# Antibody Fv substitutions against a Euryarchaeota archaeon CARDB domain-containing protein

Target sequence, possibly a single domain of the protein: MAPPPGIGVPSTGTILLTLENPTSAEETVRILIDDSEVAKLTIPAGATQRASLPIGISAGPATPTSLEAVTAGGKRLQQSVTLVPGGAVPVSLRLE

Starting Fv: VH: EVQLVESGAEVKKPGSSVKVSCKASGGTFSNYAITWVRQAPGQGLEWVGGFYPIRRSTNYAQKFQGRVTITADESTSTAYMELTSLTSEDTAVYYCARIDILMPPAFDPWGQGTLVTVSS VL: DIQLTQSPSSLSASVGDRVTITCQASQDILGYLNWYQQKPGKAPNLLIYDASKLQTGVPSRFRGSGSGTDFTFTISSLQPEDIATYYCQQSFLSPYTFGQGTRLEIK

Modelled complex:
């Protein structure tokens, strides 16, 4: 999404994601931001994946944002975060 | 293996603009942020700004707000940095670098650098 | 903006010496700190990411440690090819910022 005309400052907030796969099987996880898929991660059995998700956000001081991780088997992990321009929010999710 | 190749050196007059390109190979931009860092002769590294693929956003260092535009063309795997209203203080080597969003954030790899010289 | 202050600004050491460079952040950046080596005329090269993790292909004499605001970079046994300028860089908050650099020379 491009910013509207007349707004001169791009806005990005960042989720610093830690995603742990403690299971005995490789997991492929879809990452959704506000219900839109933005990435897929393949996480080996017993591994932890870290990702930097810098996300364009609307104008304004704070943007509520939904983060969801969905496994191929349909398991869902969801967390709400609030992003601000230039801000970072660490998020840890553990697959079970 | 991802490699970043930048456009050739530029000599510019004050008041003009420059547009430096950065072409990636060995991957797609959908998983990468592209960032720009400059280095004036004999000086340290200074972050200019970056293009981030999730919702296609940009951030710029305050010093460059209003003078810099960073864009990307996913079909050609090429990012661009345009800097306007050049002065002699903009003389520097301009590097592009990748941030892999599937990894802890770090700049790797870097382009070879593009020397931009601003002189009257 | 997050300011990073490196110490020392320059350093002269002999081959085989242990070299230590510090980086202090103006606020807590958890562990989101990287170290780069830059040789004259070349682009910087990533050595250490995530405070302490060694990038693939980097010799084990290079080490990083620290968290929060205080970080340390060490070369356990200095080699002639380690002549370079070393930079810390935080990747916690945009704008991503660099320390002022440490120029390392061999005596």
């Amino acid at each position: 999404m491009a910013p509207p005309p007349g707004i001169g400052v791009p806005s990005t907030g960042t989720i610093l994601l830690t995603l742990e796969n403690p299971t005995s099987a490789e997991e492929t996880v879809r990452i959704l931001i506000d219900d839109s898929e933005v990435a897929k991660l393949t996480i080996p059995a017993g591994a932890t994946q870290r990702a930097s998700l810098p996300i364009g956000i609307s104008a304004g001081p704070a943007t509520p944002t939904s983060l969801e991780a969905v496994t191929a088997g349909g398991k869902r992990l969801q967390q709400s975060v609030t992003l601000v321009p230039g801000g970072a929010v660490p998020v840890s999710l553990r697959l079970e | 293996e991802v490699q970043l190749v930048e456009s050739g050196a530029e000599v510019k007059k004050p008041g003009s603009s420059v547009k430096v390109s950065c072409k990636a190979s060995g991957g797609t931009f959908s998983n990468y942020a592209i960032t720009w860092v400059r280095q004036a002769p004999g000086q340290g590294l200074e972050w200019v700004g970056g293009f981030y693929p999730i919702r296609r956003s940009t951030n710029y260092a305050q010093k460059f707000q209003g003078r810099v535009t960073i864009t990307a063309d996913e079909s050609t795997s090429t990012a661009y940095m345009e800097l306007t209203s050049l002065t002699s203080e903009d003389t520097a080597v301009y590097y592009c670098a990748r941030i892999d969003i599937l990894m802890p954030p770090a700049f790797d790899p870097w382009g070879q650098g593009t020397l931009v010289t601003v002189s009257s | 903006d997050i300011q990073l202050t490196q110490s020392p600004s320059s350093l002269s050491a002999s081959v085989g010496d242990r070299v230590t460079i510090t980086c202090q952040a103006s606020q807590d950046i958890l562990g989101y700190l990287n170290w780069y080596q830059q040789k004259p005329g070349k682009a910087p090269n990533l050595l250490i990411y995530d405070a302490s993790k060694l990038q693939t292909g980097v010799p084990s004499r290079f080490r990083g440690s620290g968290s929060g605001t205080d970080f340390t970079f060490t070369i356990s046994s200095l080699q002639p090819e380690d002549i370079a300028t070393y930079y810390c860089q935080q990747s916690f908050l945009s704008p991503y910022t660099f320390g002022q650099g440490t120029r390392l020379e061999i005596k």

All structures and binding effects described here were computed, not measured. Numbering runs sequentially along each chain and follows no antibody scheme.

The site lay mostly on the target's strands. Heavy-chain CDR-H2 covered target Val38 and Leu53 to Gly56 and reached Asp34 and Thr12, while CDR-H3 ran along target Gln49 to Ser52 and touched Leu41. The light chain faced target Leu16, Arg50, Gly87 and Ala88. Each mutant was compared with the parent, the best design up to that point, and its substitutions were kept only if it became the new parent.

## Light-chain p.Tyr32Ser and p.Lys53Tyr

The mutant with light-chain p.Tyr32Ser and p.Lys53Tyr was predicted to be a far looser binder than the parent. Light-chain Tyr32, in CDR-L1, had rested against target Leu16 and Arg50 and hydrogen-bonded to the latter, which light-chain Lys53 only grazed. The mutant could not be placed reliably. Serine is too small to replace a ring's packing, a plausible cause, though the substitutions were not separated.

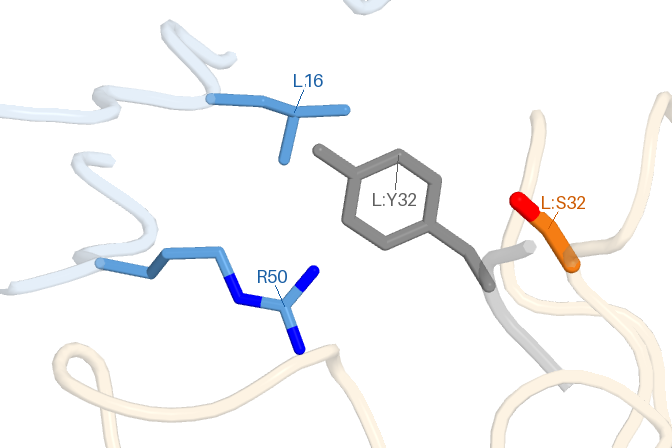
Light-chain p.Tyr32Ser, with the old side chain in gray, the new one in orange, and target Leu16 and Arg50 in blue. Dashes in these pictures mark polar contacts in a single prediction; the text counts only contacts that most of the models share.

## Heavy-chain p.Ile54Val and p.Leu102Phe

The computed effect of heavy-chain p.Ile54Val with p.Leu102Phe was unfavorable for binding. Heavy-chain Ile54 had nestled among target Val38, Leu53 and Ile55, its backbone bonded to that of Gly56. Heavy-chain Leu102 had met target Leu41 and made a backbone hydrogen bond to Gln49. No dependable pose emerged, but valine may have underfilled one hydrophobic patch, or phenylalanine crowded the other.

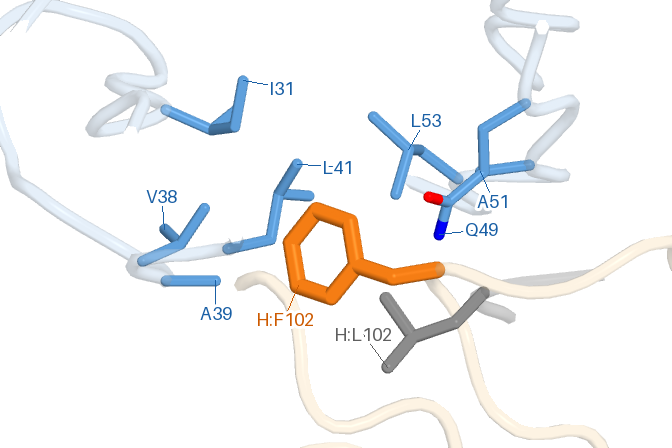
Heavy-chain p.Leu102Phe near target Val38, Leu41, Gln49 and Ala51.

## Heavy-chain p.Tyr52Gln and p.Ile54Phe

With heavy-chain p.Tyr52Gln and p.Ile54Phe, predicted affinity was far lower than the parent's. Heavy-chain Tyr52 had lain against target Pro54, a common aromatic–proline pairing, beside the patch held by heavy-chain Ile54. The new binding geometry was uncertain. Losing one ring and adding another could each have disturbed the fit of CDR-H2.

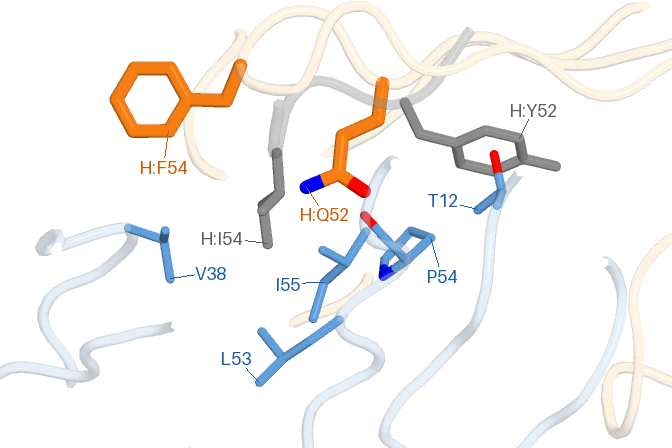
Heavy-chain p.Tyr52Gln and p.Ile54Phe overlaid on the parent's pose, with target Val38, Leu53, Pro54 and Ile55.

## Heavy-chain p.Leu102Arg and light-chain p.Ser94Pro

Under heavy-chain p.Leu102Arg and light-chain p.Ser94Pro, the modelled interface became stronger, and this mutant became the parent. Heavy-chain Arg102 kept the contact with target Leu41, as arginine's long aliphatic stem allows, and the backbone bond to Gln49. Light-chain residue 94 stayed peripheral, brushing target Thr14 instead of Gly86. Elsewhere, heavy-chain Thr58 gained a backbone hydrogen bond to target Thr12. The contacts did not reveal which substitution helped.

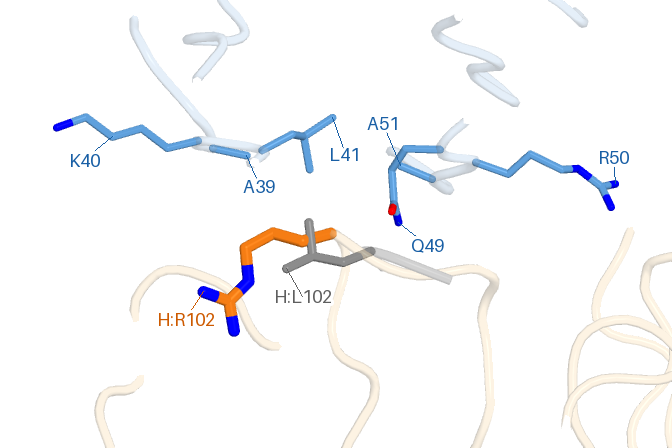
Heavy-chain p.Leu102Arg beside target Lys40, Leu41 and Gln49.

## Light-chain p.Tyr32Asp and p.Leu93Ile

Light-chain p.Tyr32Asp with p.Leu93Ile was predicted to leave the Fv much less able to bind. Light-chain Tyr32 had covered target Leu16 and Arg50, and light-chain Leu93 had touched target Ala88. No trustworthy pose was obtained. Aspartate can pair with arginine, but it probably could not replace the ring's broad nonpolar surface.

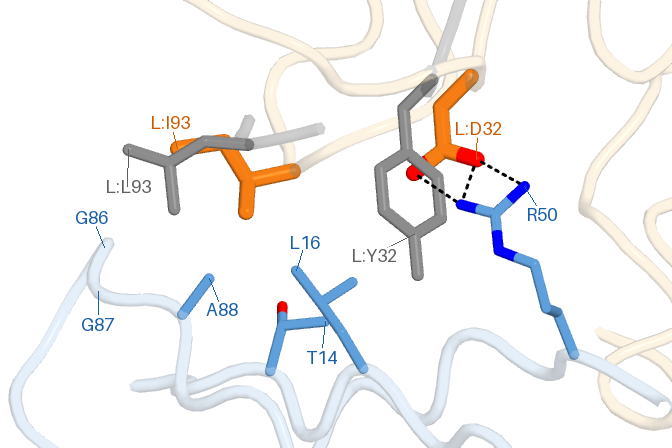
Light-chain p.Tyr32Asp and p.Leu93Ile with target Leu16, Arg50, Gly87 and Ala88.

## Heavy-chain p.Asn31Leu and light-chain p.Tyr32Asp

Combining heavy-chain p.Asn31Leu with light-chain p.Tyr32Asp gave a far looser predicted binder. Heavy-chain Asn31, in CDR-H1, had only skimmed target Val38 and Ala39, and the new contacts could not be resolved. A second steep drop with the same aspartate pointed to lost packing on target Leu16 and Arg50.

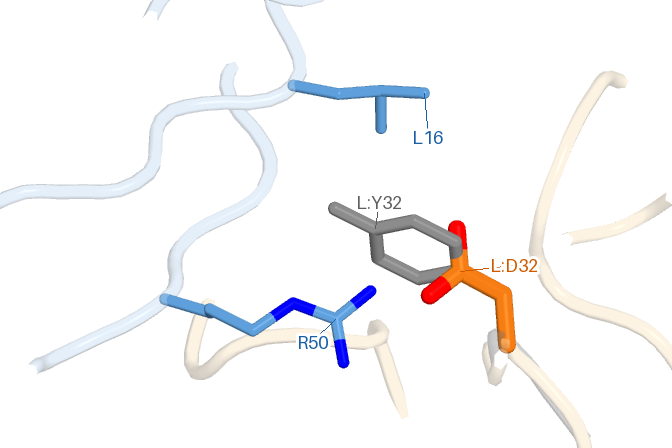
Light-chain p.Tyr32Asp overlaid on the parent's pose, with target Leu16 and Arg50.

## Heavy-chain p.Ile54Val with light-chain p.Gly31Asp and p.Tyr32Asp

Heavy-chain p.Ile54Val with light-chain p.Gly31Asp and p.Tyr32Asp was computed to be highly unfavorable for binding. The mutant, which had no reliable pose, shortened the side chain facing target Val38, Leu53 and Ile55 and again removed the CDR-L1 ring. Light-chain Gly31 had scarcely reached target Arg50, and extra negative charge there apparently did not compensate.

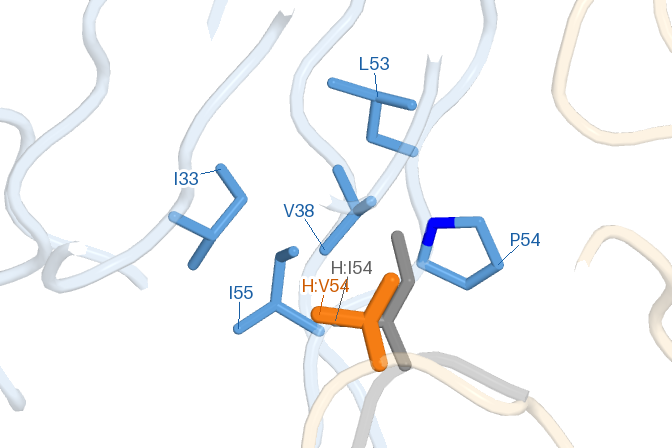
Heavy-chain p.Ile54Val among target Val38, Leu53 and Ile55.

## Heavy-chain p.Tyr52Phe and p.Pro104Lys with light-chain p.Tyr96Val

For heavy-chain p.Tyr52Phe and p.Pro104Lys with light-chain p.Tyr96Val, expected affinity was far lower. Heavy-chain Tyr52 and Pro104 had leaned on target Pro54 and Arg50 respectively, while light-chain Tyr96 grazed target Ser52. Phenylalanine retains a ring, whereas lysine removes proline's rigidity and brings a positive charge toward an arginine. That made lysine a reasonable suspect, although the pose was uncertain and no substitution was isolated.

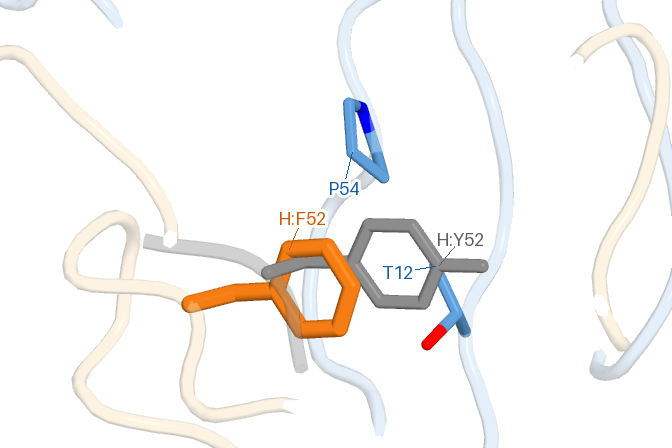
Heavy-chain p.Tyr52Phe with target Thr12 and Pro54.

## Light-chain p.Asp50Phe and p.Pro94Trp

Under light-chain p.Asp50Phe and p.Pro94Trp, the interface was predicted to become much weaker. Light-chain Asp50, in CDR-L2, had formed a salt bridge with target Arg50, which phenylalanine cannot do. Tryptophan added considerable bulk where light-chain Pro94 had just reached target Thr14. Either could have contributed, and the mutant gave no clear pose.

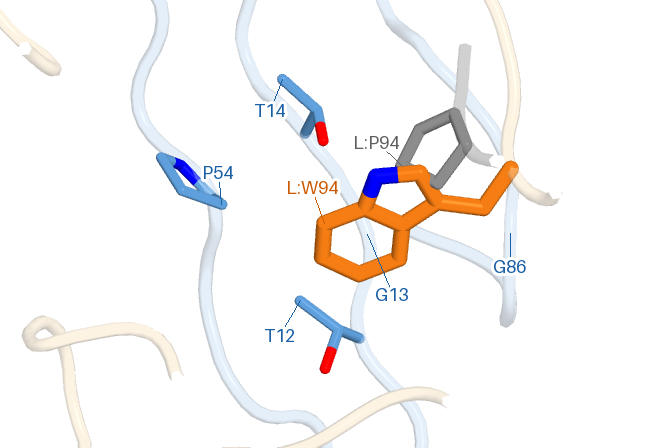
Light-chain p.Pro94Trp near target Thr12, Thr14, Pro54 and Gly86.

## Heavy-chain p.Ser57Thr, p.Thr58Ala and p.Ile101Leu

Heavy-chain p.Ser57Thr, p.Thr58Ala and p.Ile101Leu were expected to leave the Fv less able to bind. Heavy-chain residue 57 exchanged hydrogen bonds to target Thr12 and Gly56 for packing against them and Pro10. Heavy-chain residue 58 lost its backbone bond to target Thr12, while heavy-chain residue 101 remained in faint contact. Heavy-chain Asn59 picked up a bond to target Thr12, but heavy-chain Ile54 lost its backbone bond to target Gly56, suggesting that CDR-H2 had shifted.

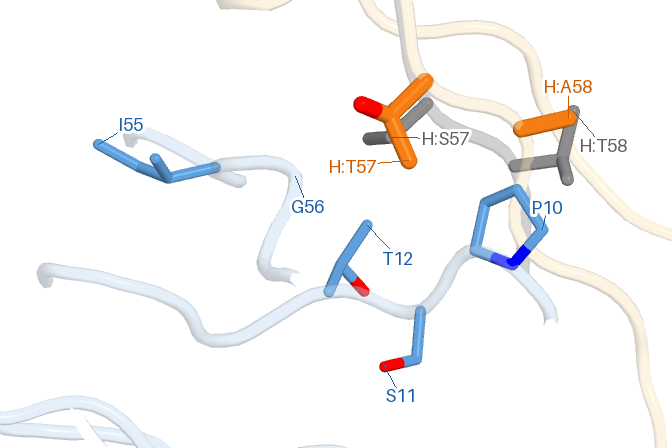
Heavy-chain p.Ser57Thr and p.Thr58Ala with target Pro10, Thr12 and Gly56.

## Heavy-chain p.Arg102Gly and light-chain p.Tyr32Lys

The mutant carrying heavy-chain p.Arg102Gly and light-chain p.Tyr32Lys was modelled as a far looser binder. Glycine left no side chain to meet target Leu41, and lysine replaced the ring over target Leu16 and Arg50 with a potentially repulsive charge. Without a dependable pose, both explanations remained inferences.

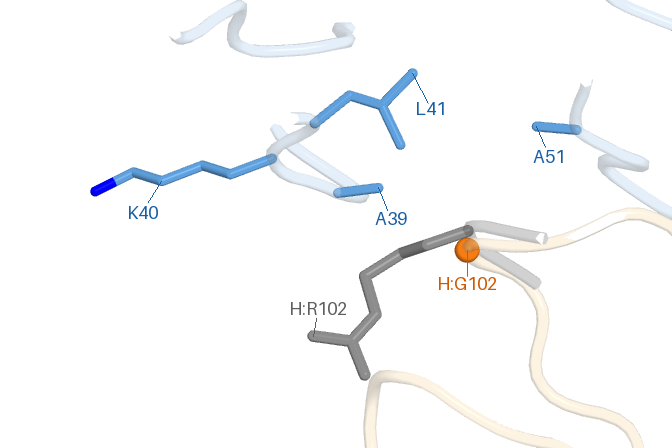
Heavy-chain p.Arg102Gly overlaid on the parent's pose, with target Ala39, Lys40, Leu41 and Ala51.

## Light-chain p.Leu30Asp and p.Tyr32Phe

The predicted effect of light-chain p.Leu30Asp with p.Tyr32Phe was favorable for binding, and both entered the parent. Light-chain Leu30 had made no consistent contact, whereas the aspartate formed a salt bridge with target Arg50, the likely source of the gain. Light-chain Phe32 still covered target Leu16 and Arg50, suggesting that this position needed the ring more than the hydroxyl.

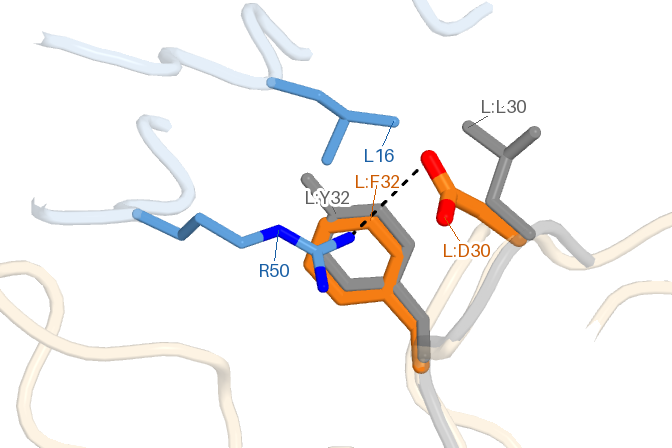
Light-chain p.Leu30Asp and p.Tyr32Phe beside target Leu16 and Arg50.

## Heavy-chain p.Arg55Asn and p.Thr58Ile

With heavy-chain p.Arg55Asn and p.Thr58Ile, computed affinity fell far below the parent's. Heavy-chain Arg55 had formed a salt bridge with target Asp34 and lain along Ile55 and Gly56. The shorter, neutral asparagine merely brushed target Pro54 and Ile55, and heavy-chain residue 58 stayed marginal. The backbone bond from heavy-chain Ile54 to target Gly56 also vanished, as did heavy-chain Arg102's packing on target Leu41, although heavy-chain Asn59 gained a bond to target Thr12. Losing the salt bridge may have loosened the wider heavy-chain fit.

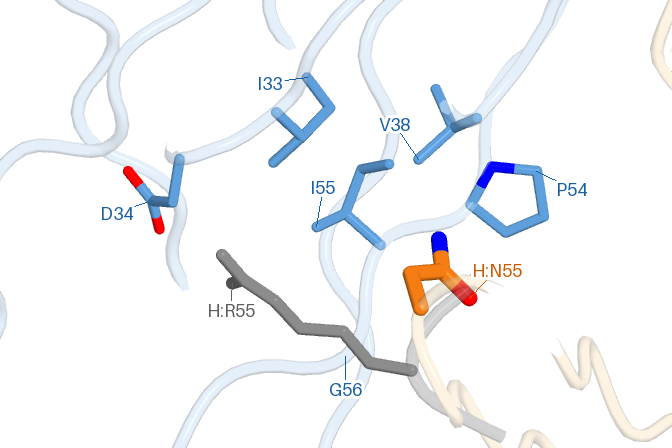
Heavy-chain p.Arg55Asn with target Asp34, Pro54, Ile55 and Gly56.

## Light-chain p.Asp30Asn, p.Asp50Leu and p.Tyr96Pro

Under light-chain p.Asp30Asn, p.Asp50Leu and p.Tyr96Pro, the predicted interface weakened greatly. Both aspartates had paired with target Arg50, and their replacements were uncharged. Light-chain Tyr96 had only skimmed target Ser52 and Pro54, though proline could have distorted CDR-L3. The mutant could not be positioned with confidence, but lost charge pairing was a likely contributor.

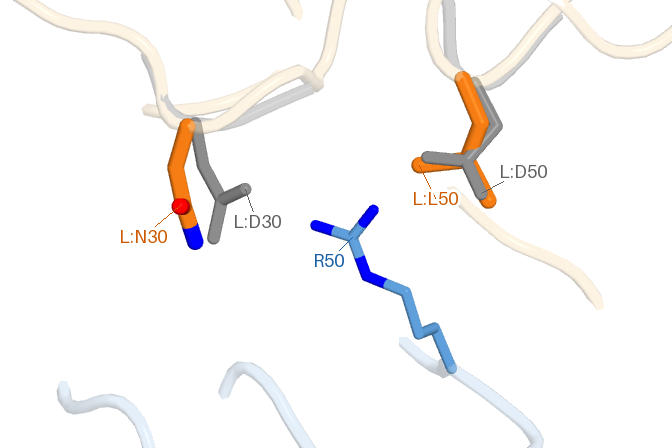
Light-chain p.Asp30Asn and p.Asp50Leu overlaid on the parent's pose, with target Arg50.

## Heavy-chain p.Tyr52Phe and p.Pro105Leu with light-chain p.Phe92Tyr

Heavy-chain p.Tyr52Phe and p.Pro105Leu with light-chain p.Phe92Tyr were predicted to leave the Fv far better able to bind, and the mutant became the parent. Heavy-chain Leu105 reached target Pro54 as well as Ser52, which the proline had already touched. Heavy-chain Phe52 stayed on target Pro54, and light-chain Tyr92 on target Leu16. Heavy-chain Ile101 gained packing against target Ser52 and Leu53, and heavy-chain Pro104 against target Ala51. Leucine may have seated CDR-H3 more closely, but the gain belonged to the three substitutions together.

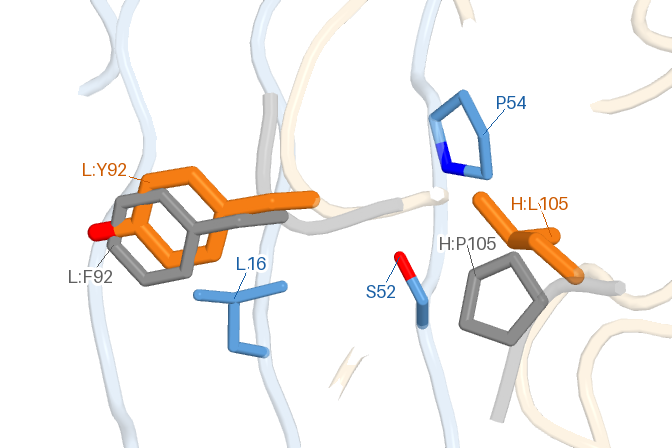
Light-chain p.Phe92Tyr and heavy-chain p.Pro105Leu with target Leu16, Ser52 and Pro54.

## Heavy-chain p.Ser57Ala and p.Arg102Leu

Heavy-chain p.Ser57Ala with p.Arg102Leu gave a binder predicted to be about as tight as the parent, which was retained. Alanine lost serine's hydrogen bond to target Thr12, but heavy-chain Asn59 formed one, possibly compensating. Leucine preserved arginine's contacts with target Leu41 and Gln49, so the positive charge appeared dispensable.

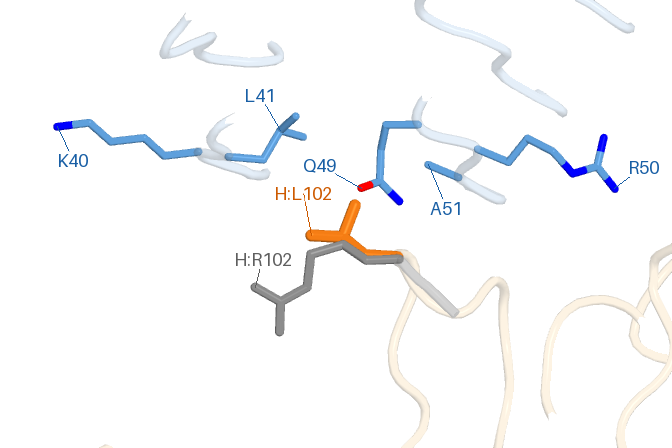
Heavy-chain p.Arg102Leu near target Lys40, Leu41 and Gln49.

## Heavy-chain p.Ser57Ala and light-chain p.Leu93Lys

The computed effect of heavy-chain p.Ser57Ala with light-chain p.Leu93Lys was roughly neutral for binding, leaving the parent unchanged. Heavy-chain Asn59 again took over the bond to target Thr12. Lysine gave up leucine's close contact with target Gly87 and Ala88, while light-chain Tyr92 gained packing on the latter. Neighboring residues seemed able to cover both losses.

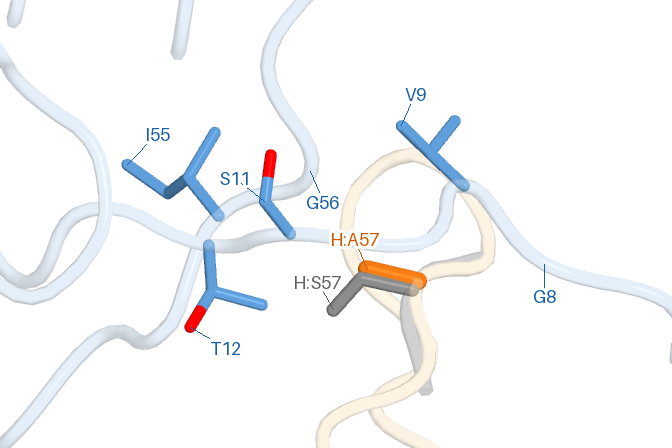
Heavy-chain p.Ser57Ala with target Ser11, Thr12 and Gly56.

## Heavy-chain p.Ile54Met and light-chain p.Asp50Gln

For heavy-chain p.Ile54Met with light-chain p.Asp50Gln, predicted affinity was lower than the parent's. Methionine kept isoleucine's packing and backbone bond and also reached target Pro54. Glutamine lost aspartate's salt bridge and hardly contacted target Arg50, which made it the likelier cause.

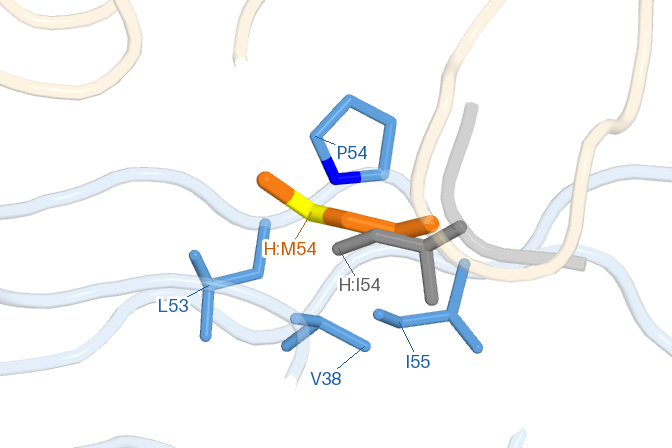
Heavy-chain p.Ile54Met among target Val38, Leu53, Pro54 and Ile55.

## The resulting Fv

The best design overall carried heavy-chain p.Tyr52Phe, p.Leu102Arg and p.Pro105Leu, with light-chain p.Leu30Asp, p.Tyr32Phe, p.Phe92Tyr and p.Ser94Pro. It was predicted to bind far better than the starting Fv, through a confidently modelled interface.

Final sequence: VH: EVQLVESGAEVKKPGSSVKVSCKASGGTFSNYAITWVRQAPGQGLEWVGGFFPIRRSTNYAQKFQGRVTITADESTSTAYMELTSLTSEDTAVYYCARIDIRMPLAFDPWGQGTLVTVSS VL: DIQLTQSPSSLSASVGDRVTITCQASQDIDGFLNWYQQKPGKAPNLLIYDASKLQTGVPSRFRGSGSGTDFTFTISSLQPEDIATYYCQQSYLPPYTFGQGTRLEIK

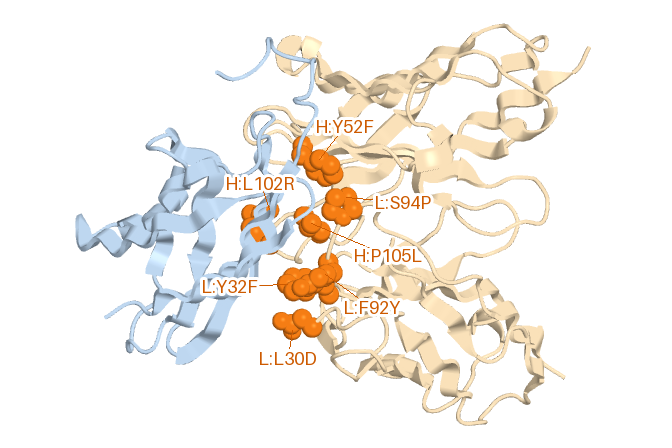
The whole final complex, with the target in pale blue, the Fv in pale orange, and side chains that differ from the start as orange spheres.

## What the predictions favored

On the light chain, the predictions favored aspartates at 30 and 50 to pair with target Arg50, and an aromatic ring at 32 across target Leu16 and Arg50. Light-chain position 92 also met target Leu16 with either ring tried.

On the heavy chain, they favored an aromatic residue at 52 against target Pro54, isoleucine at 54 in the target's Val38–Leu53–Ile55 patch, and arginine at 55 opposite target Asp34. In CDR-H3, the best fit had heavy-chain Ile101, Pro104 and Leu105 along target Arg50 to Pro54, with arginine or leucine at heavy-chain 102 against target Leu41. Heavy-chain 57 tolerated alanine, and light-chain 93 tolerated lysine.

Because substitutions always came in combination, these preferences were inferred. The predictions argued most consistently against placing a small or charged residue at light-chain 32, removing the charge at light-chain 50, or disturbing the backbone bond between heavy-chain Ile54 and target Gly56.